A valine on a helix of the target, a bacterial HNH endonuclease, sits at the heart of this site, ringed by side chains from the framework and CDR3 of a nanobody. Just before it in the chain come an aspartate and a glutamate, both hydrogen-bonded to the binder.

Target sequence: MSNEVDAKTARERAKAIAEQRRAERRNRKRKCVVCGVEESDKTPLTAHPEGIGPACKDEVTCLARKAASGR

Starting nanobody: EVQLVESGGGLVQAGGSLRLSCAASGFTVSSYSMGWYRQAPGKQRVVVASINTDGDTNYPDSVKGRFTISRDNAKNTVYLQMNSLKPEDTAVYYCAKVSHTRSGVEAHWGQGTQVTVSS

Here is the predicted structure of the unmutated complex.
């Protein structure tokens, strides 16, 4: 009593869900191009003024974080 | 030529208040991120307050609720209001102009002002 059409549809849906979840994880892993901190509610990122990627909105703490890392 | 001159430091009893001033020249304070850092003897310089161009402020937990950064654009000056001071707040306080650059993040520093909190 296997339904081949139902099985194909389930695989296609599972693939779509997996792609969506991979995209969501990629979005959540943005990092500041200057200090390397991950984007979060406490460390929001914005476009770097020179256009080289995401960077900390809080540039002052970004400087302190970079200096502490020895980079 | 960028210059930052801190003032307002001094000796104060625990529980007291001080307001530090950072008079800026050679740039407009509202066009850059501005911050206050402090350095106690033998320790690293750490941030205690920041204000970005949008007016958003940030503080570490150690000073949150006690310290307030602000700016007066007409005077081109940044302030740090320090309340409920503790002996642990004793340090040289530095004002900084901070900006992201293509090579990273850069700062221009003032000379610093000493704050000493006695018990």
């Amino acid at each position: 009593m296997s339904n081949e059409v139902d099985a194909k549809t389930a695989r296609e849906r599972a693939k779509a869900i997996a792609e969506q979840r991979r995209a969501e994880r990629r979005n959540r892993k943005r990092k500041c191009v200057v200090c390397g901190v991950e984007e979060s509610d406490k460390t929001p990122l914005t476009a770097h003024p020179e256009g080289i990627g995401p960077a900390c909105k809080d540039e002052v703490t970004c400087l302190a974080r970079k200096a502490a890392s020895g980079r | 030529e960028v210059q930052l001159v801190e003032s307002g430091g001094g000796l104060v009893q625990a529980g007291g208040s001080l307001r530090l001033s950072c008079a800026a020249s050679g740039f407009t304070v509202s066009s850059y991120s501005m911050g206050w850092y402090r350095q106690a003897p033998g320790k690293q310089r750490v941030v205690v307050a920041s204000i970005n161009t949008d007016g958003d402020t940030n503080y570490p937990d150690s000073v949150k609720g006690r310290f307030t950064i602000s700016r007066d654009n007409a005077k081109n000056t940044v302030y740090l209001q320090m309340n409920s001071l503790k002996p642990e707040d004793t340090a040289v306080y530095y004002c900084a102009k901070v900006s992201h650059t293509r090579s990273g993040v850069e700062a221009h520093w003032g000379q610093g002002t000493q704050v000493t909190v006695s018990s």

Every structure and outcome here is computed, and nothing has been measured. Residues are numbered sequentially along each chain, without an antibody numbering scheme, and all swaps are in the binder.

## Val98 to Trp

Val98 in CDR3 rests against the target's Glu59, Val60 and Leu63. With tryptophan there, the candidate is predicted to fall far short of the starting design, our first incumbent. No reliable binding pose emerges, probably because the indole cannot fit where the valine does.

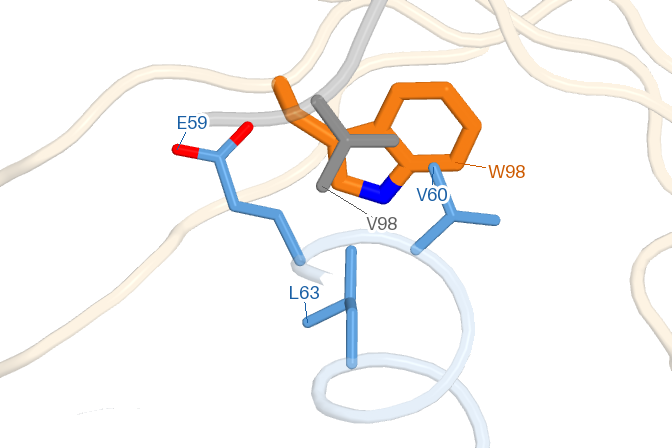
Val98 to Trp, with the old side chain gray, the new one orange, and target Glu59, Val60 and Leu63 blue. Here and below, any dashes link polar atoms that lie close in one sampled model; only those that persist from model to model count as bonds in the text.

## Val105 to Asp

Further along CDR3, Val105 touches the target's Val34, Leu63 and Lys66. If aspartate goes in, binding is expected to weaken. The binder's placement becomes uncertain, and I suspect that burying a charge beside two hydrophobic residues costs more than the lysine can repay.

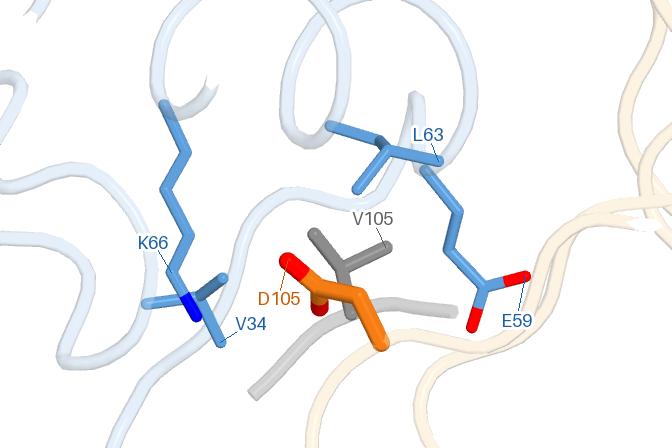
Val105 to Asp beside target Val34, Glu59, Leu63 and Lys66.

## Ser103 to Arg

Ser103 in CDR3 only brushes the target's Lys66. The arginine swap comes out as preserving predicted affinity, and the incumbent stays. The new side chain finds no consistent partner and presumably points into solvent.

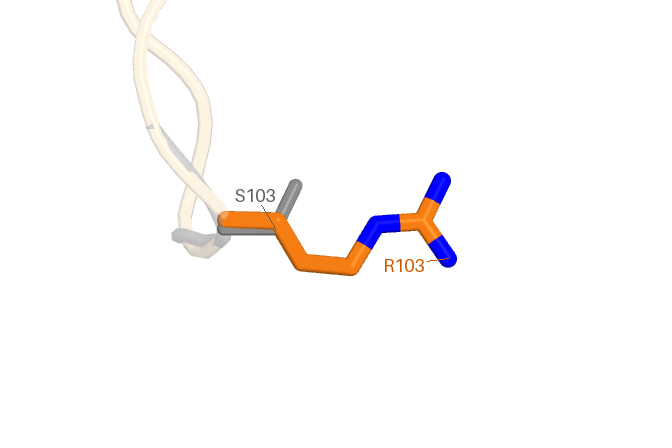
Ser103 to Arg, with no target residue near enough to draw.

## Ser50 to Ile

Ser50 in CDR2 hydrogen-bonds to the target's Asp58 and lies against its Val60. The story with isoleucine is far worse predicted binding. No convincing pose remains, plausibly because the swap removes the hydroxyl and adds bulk in a tight spot.

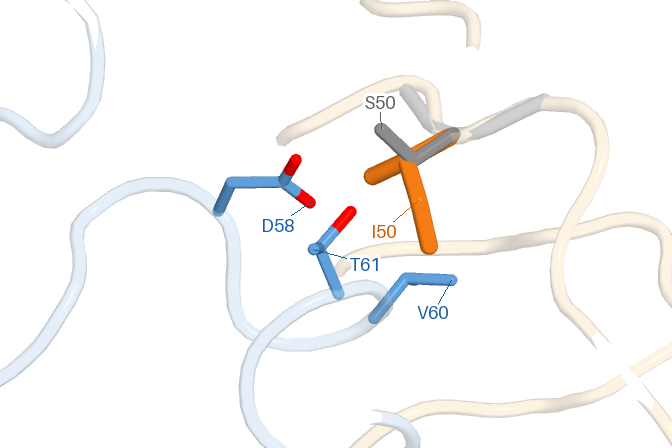
Ser50 to Ile, laid onto the incumbent's pose, with target Asp58, Val60 and Thr61.

## Thr101 to Ile

Thr101 in CDR3 makes a backbone hydrogen bond to the target's His48. In this binder, isoleucine boosts predicted binding, and the candidate becomes the incumbent. The same bond persists, so the contacts do not explain the gain.

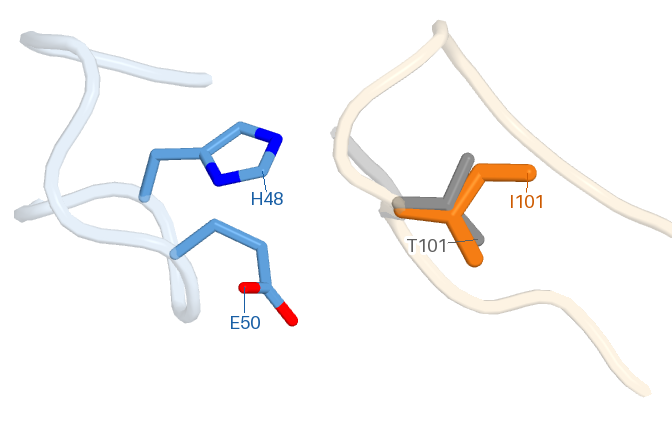
Thr101 to Ile near target His48 and Glu50.

## His100 to Val

His100 in CDR3 occupies a pocket lined by the target's Val34, His48, Pro49, Ala55, Cys56, Glu59 and Cys62, and makes a backbone hydrogen bond to that glutamate. The computed verdict on valine is strongly unfavorable. The binder no longer settles into a clear position, suggesting that valine is too short to fill the pocket.

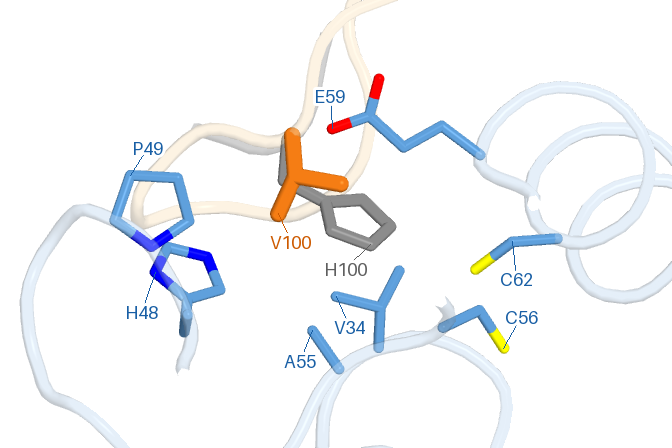
His100 to Val among target Val34, His48, Pro49, Ala55, Cys56, Glu59 and Cys62.

## Val105 to Leu

Leucine replaces the valine lying against the target's Val34, Leu63 and Lys66. The candidate is predicted to perform like the incumbent and is not kept. Leucine retains the first two contacts and trades the lysine for the target's Glu59 and Cys62. Elsewhere, hydrogen bonds form and some packing is lost, so the changes may cancel.

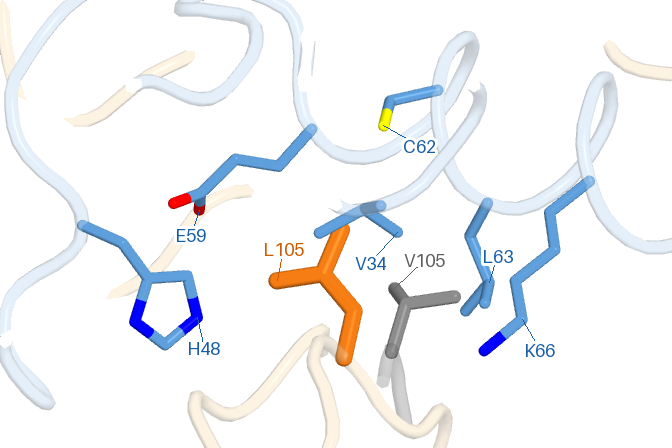
Val105 to Leu with target Val34, His48, Glu59, Cys62, Leu63 and Lys66.

## Gly35 to Tyr

Gly35 in CDR1 grazes the target's Val60. If tyrosine is introduced, modelled binding weakens sharply. There is no dependable pose, and the likely reason is that the ring takes space the target's helix needs.

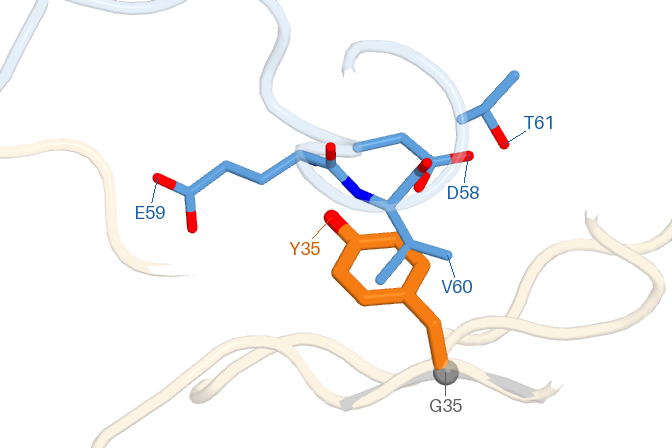
Gly35 to Tyr, superposed on the incumbent's pose, with target Asp58, Glu59, Val60 and Thr61.

## Arg102 to Gln

In the incumbent, Arg102 of CDR3 leans on the target's Glu50 and forms a salt bridge with it. Glutamine registers as lowering predicted affinity. It makes backbone hydrogen bonds to the target's His48 and Glu50, but the salt bridge goes, along with the backbone bond from the binder's Ile101 and some nearby packing. The charge pair may help seat the loop.

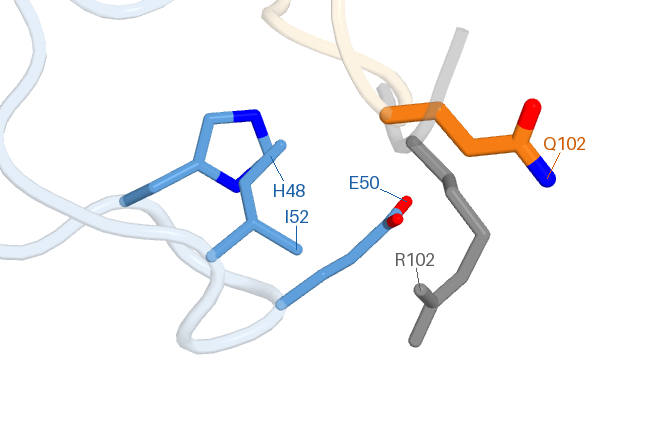
Arg102 to Gln near target His48, Glu50 and Ile52.

## Asn52 to Thr

Asn52 in CDR2 just reaches the target's Lys57. With threonine, the upshot is worse predicted binding. The new residue meets the target's Asp58, and the binder's Ser33 and Asp54 gain polar contacts. However, framework Tyr37 loses its hydrogen bond to the target's Val60 backbone, and framework Val47 leaves the target's Thr61 and Ala64. I infer that the hold on the helix matters more.

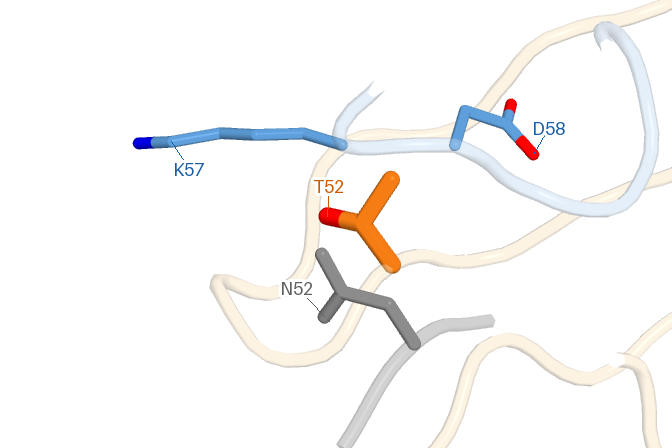
Asn52 to Thr beside target Lys57 and Asp58.

## Arg102 to Trp

Tryptophan replaces the arginine paired with the target's Glu50. Against this target, the swap is predicted to be highly unfavorable. The complex is poorly defined, perhaps because a rigid, bulky ring compounds the loss of charge.

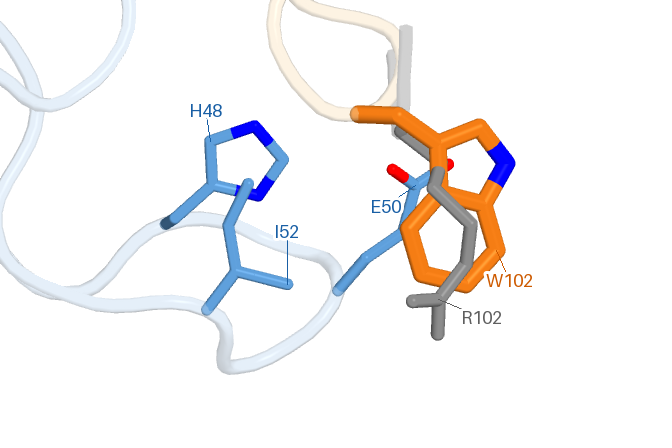
Arg102 to Trp with target His48, Glu50 and Ile52.

## Gly104 to Asp

Gly104 in CDR3 skims the target's Val34, His48 and Lys66. For aspartate, the computed outcome is a large loss. No trustworthy pose is found; the loop may need glycine's flexibility, or lack room for a carboxylate.

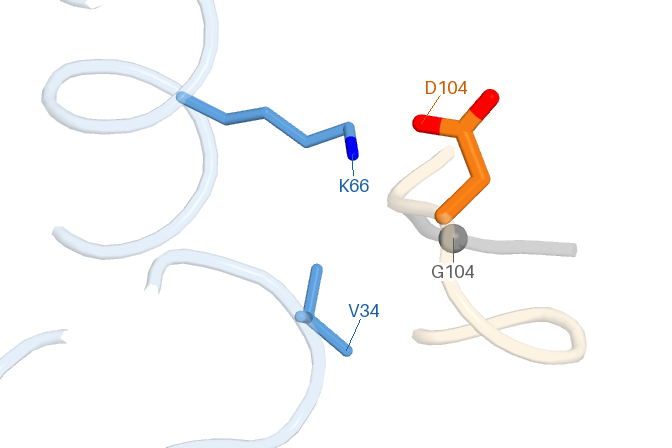
Gly104 to Asp near target Val34 and Lys66.

## His100 to Phe

Phenylalanine replaces the histidine in the pocket around the target's Pro49, Cys56 and Cys62. This candidate is predicted to outperform the incumbent and takes over, carrying Ile101 with it. The ring touches the same pocket residues, although the backbone bond to the target's Glu59 drops out. A slightly larger, less polar ring probably suits the lining better.

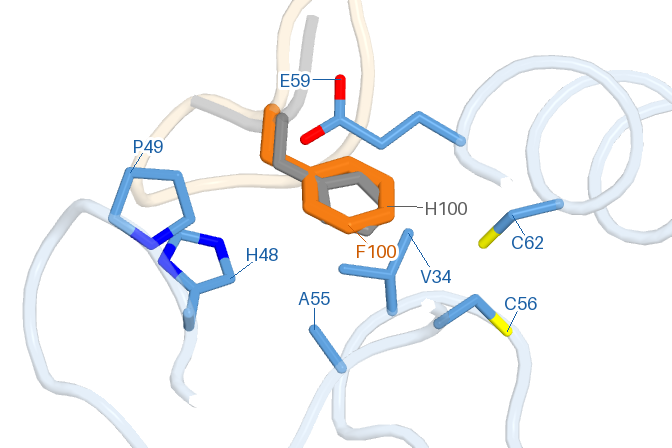
His100 to Phe among target Val34, His48, Pro49, Ala55, Cys56, Glu59 and Cys62.

## Gly35 to Gln

Glutamine takes the place of the glycine that lightly contacts the target's Val60. Once it goes in, binding is expected to fall steeply. As with tyrosine, the pose is unresolved, which suggests there is no room even for a flexible side chain of this length.

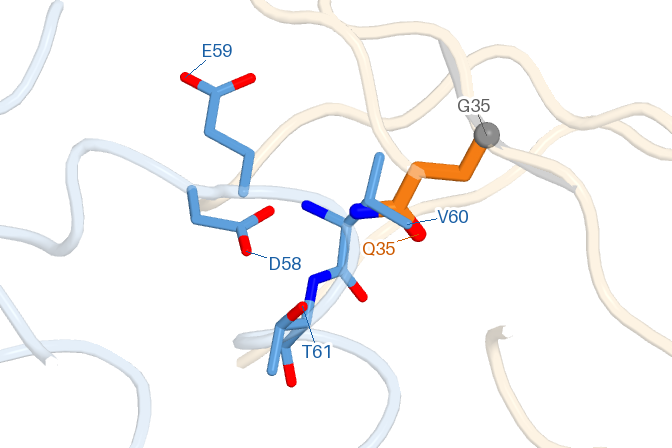
Gly35 to Gln, laid onto the incumbent's pose, with target Asp58, Glu59, Val60 and Thr61.

## Met34 to Trp

The binder's Met34, in CDR1, makes only glancing contact with the target's Val60. The tryptophan variant is classed as greatly lowering predicted affinity. Its own contact stays marginal. Binder Asn58 gains a hydrogen bond to target Asp58, but binder Val105 and Trp109 lose the target's Lys66 and Leu63, respectively. This position usually faces the nanobody's core, so extra bulk may distort the binding face from within.

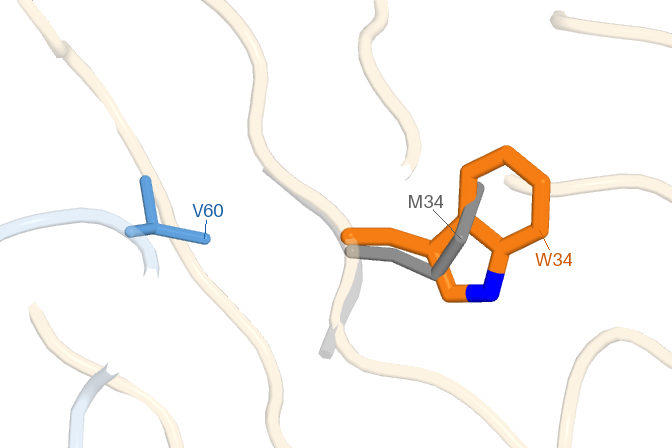
Met34 to Trp near target Val60.

## Ser33 to Asp

Ser33 in CDR1 sits against the target's Glu59 and hydrogen-bonds to it. Put plainly, the aspartate candidate is predicted to bind far worse. It has no settled pose, most likely because a hydrogen-bond donor has become a negative charge facing an acidic patch.

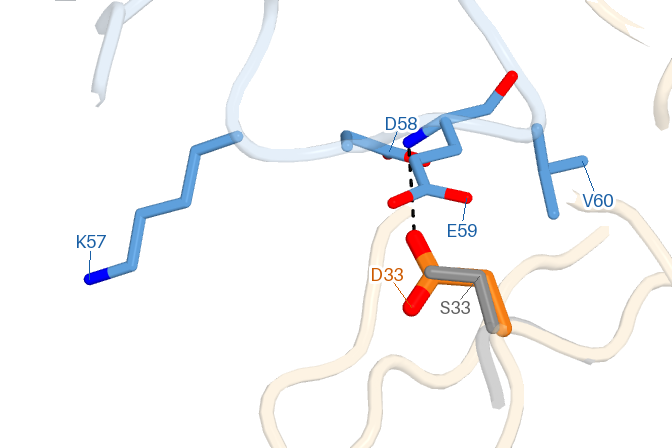
Ser33 to Asp with target Lys57, Asp58, Glu59 and Val60.

## Ser99 to Arg

Ser99 in CDR3 hardly reaches the target's Glu59. In this binder, arginine improves predicted binding and is kept. Its contact with the glutamate remains slight, so I cannot credit a salt bridge. The binder's Phe100 gains a backbone bond to that glutamate, while its Val47 and Val105 shed some packing. A shift in the loop or longer-range attraction to the acidic patch could be responsible.

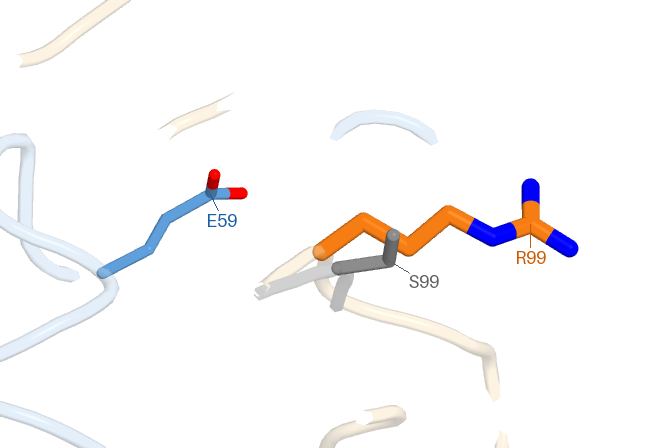
Ser99 to Arg beside target Glu59.

## What this target wants

The best design combines Thr101 to Ile, His100 to Phe and Ser99 to Arg. It is predicted to bind far better than the start, with moderate confidence in the modelled interface.

Final nanobody: EVQLVESGGGLVQAGGSLRLSCAASGFTVSSYSMGWYRQAPGKQRVVVASINTDGDTNYPDSVKGRFTISRDNAKNTVYLQMNSLKPEDTAVYYCAKVRFIRSGVEAHWGQGTQVTVSS

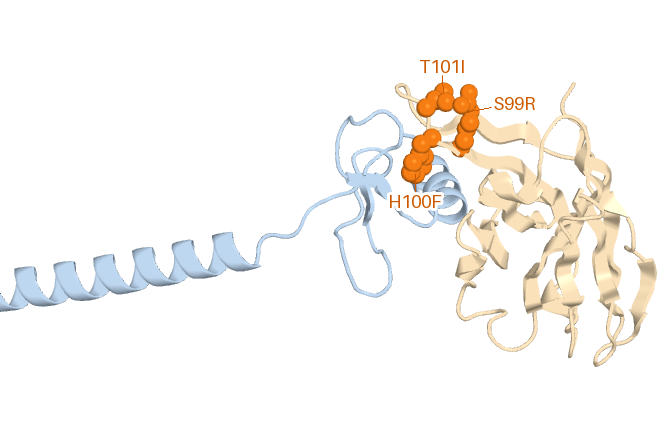
The final complex, with the target pale blue, the binder pale orange, and binder Arg99, Phe100 and Ile101 as orange spheres.

The predictions favor a ring at binder position 100 to fill the target's pocket, with phenylalanine ahead of histidine and valine far behind. Around it, they prefer arginine at 99, isoleucine at 101 and arginine at 102, the last facing the target's Glu50. The target's helical Val60 and Leu63 are covered by the binder's Tyr37, Val98, Val105 and Trp109, with its Val47 further along the helix. Binder position 98 does better compact, while 105 accepts valine or leucine. Small hydroxyl side chains at binder positions 33 and 50 suit the target's Glu59 and Asp58.

The predictions argue against added bulk at binder positions 34, 35, 50 and 98, aspartate at 33, 104 or 105, and giving up the arginine at 102. They favor keeping the glycines at 35 and 104, and preserving the framework's grip on the helix even when a swap offers new polar contacts elsewhere.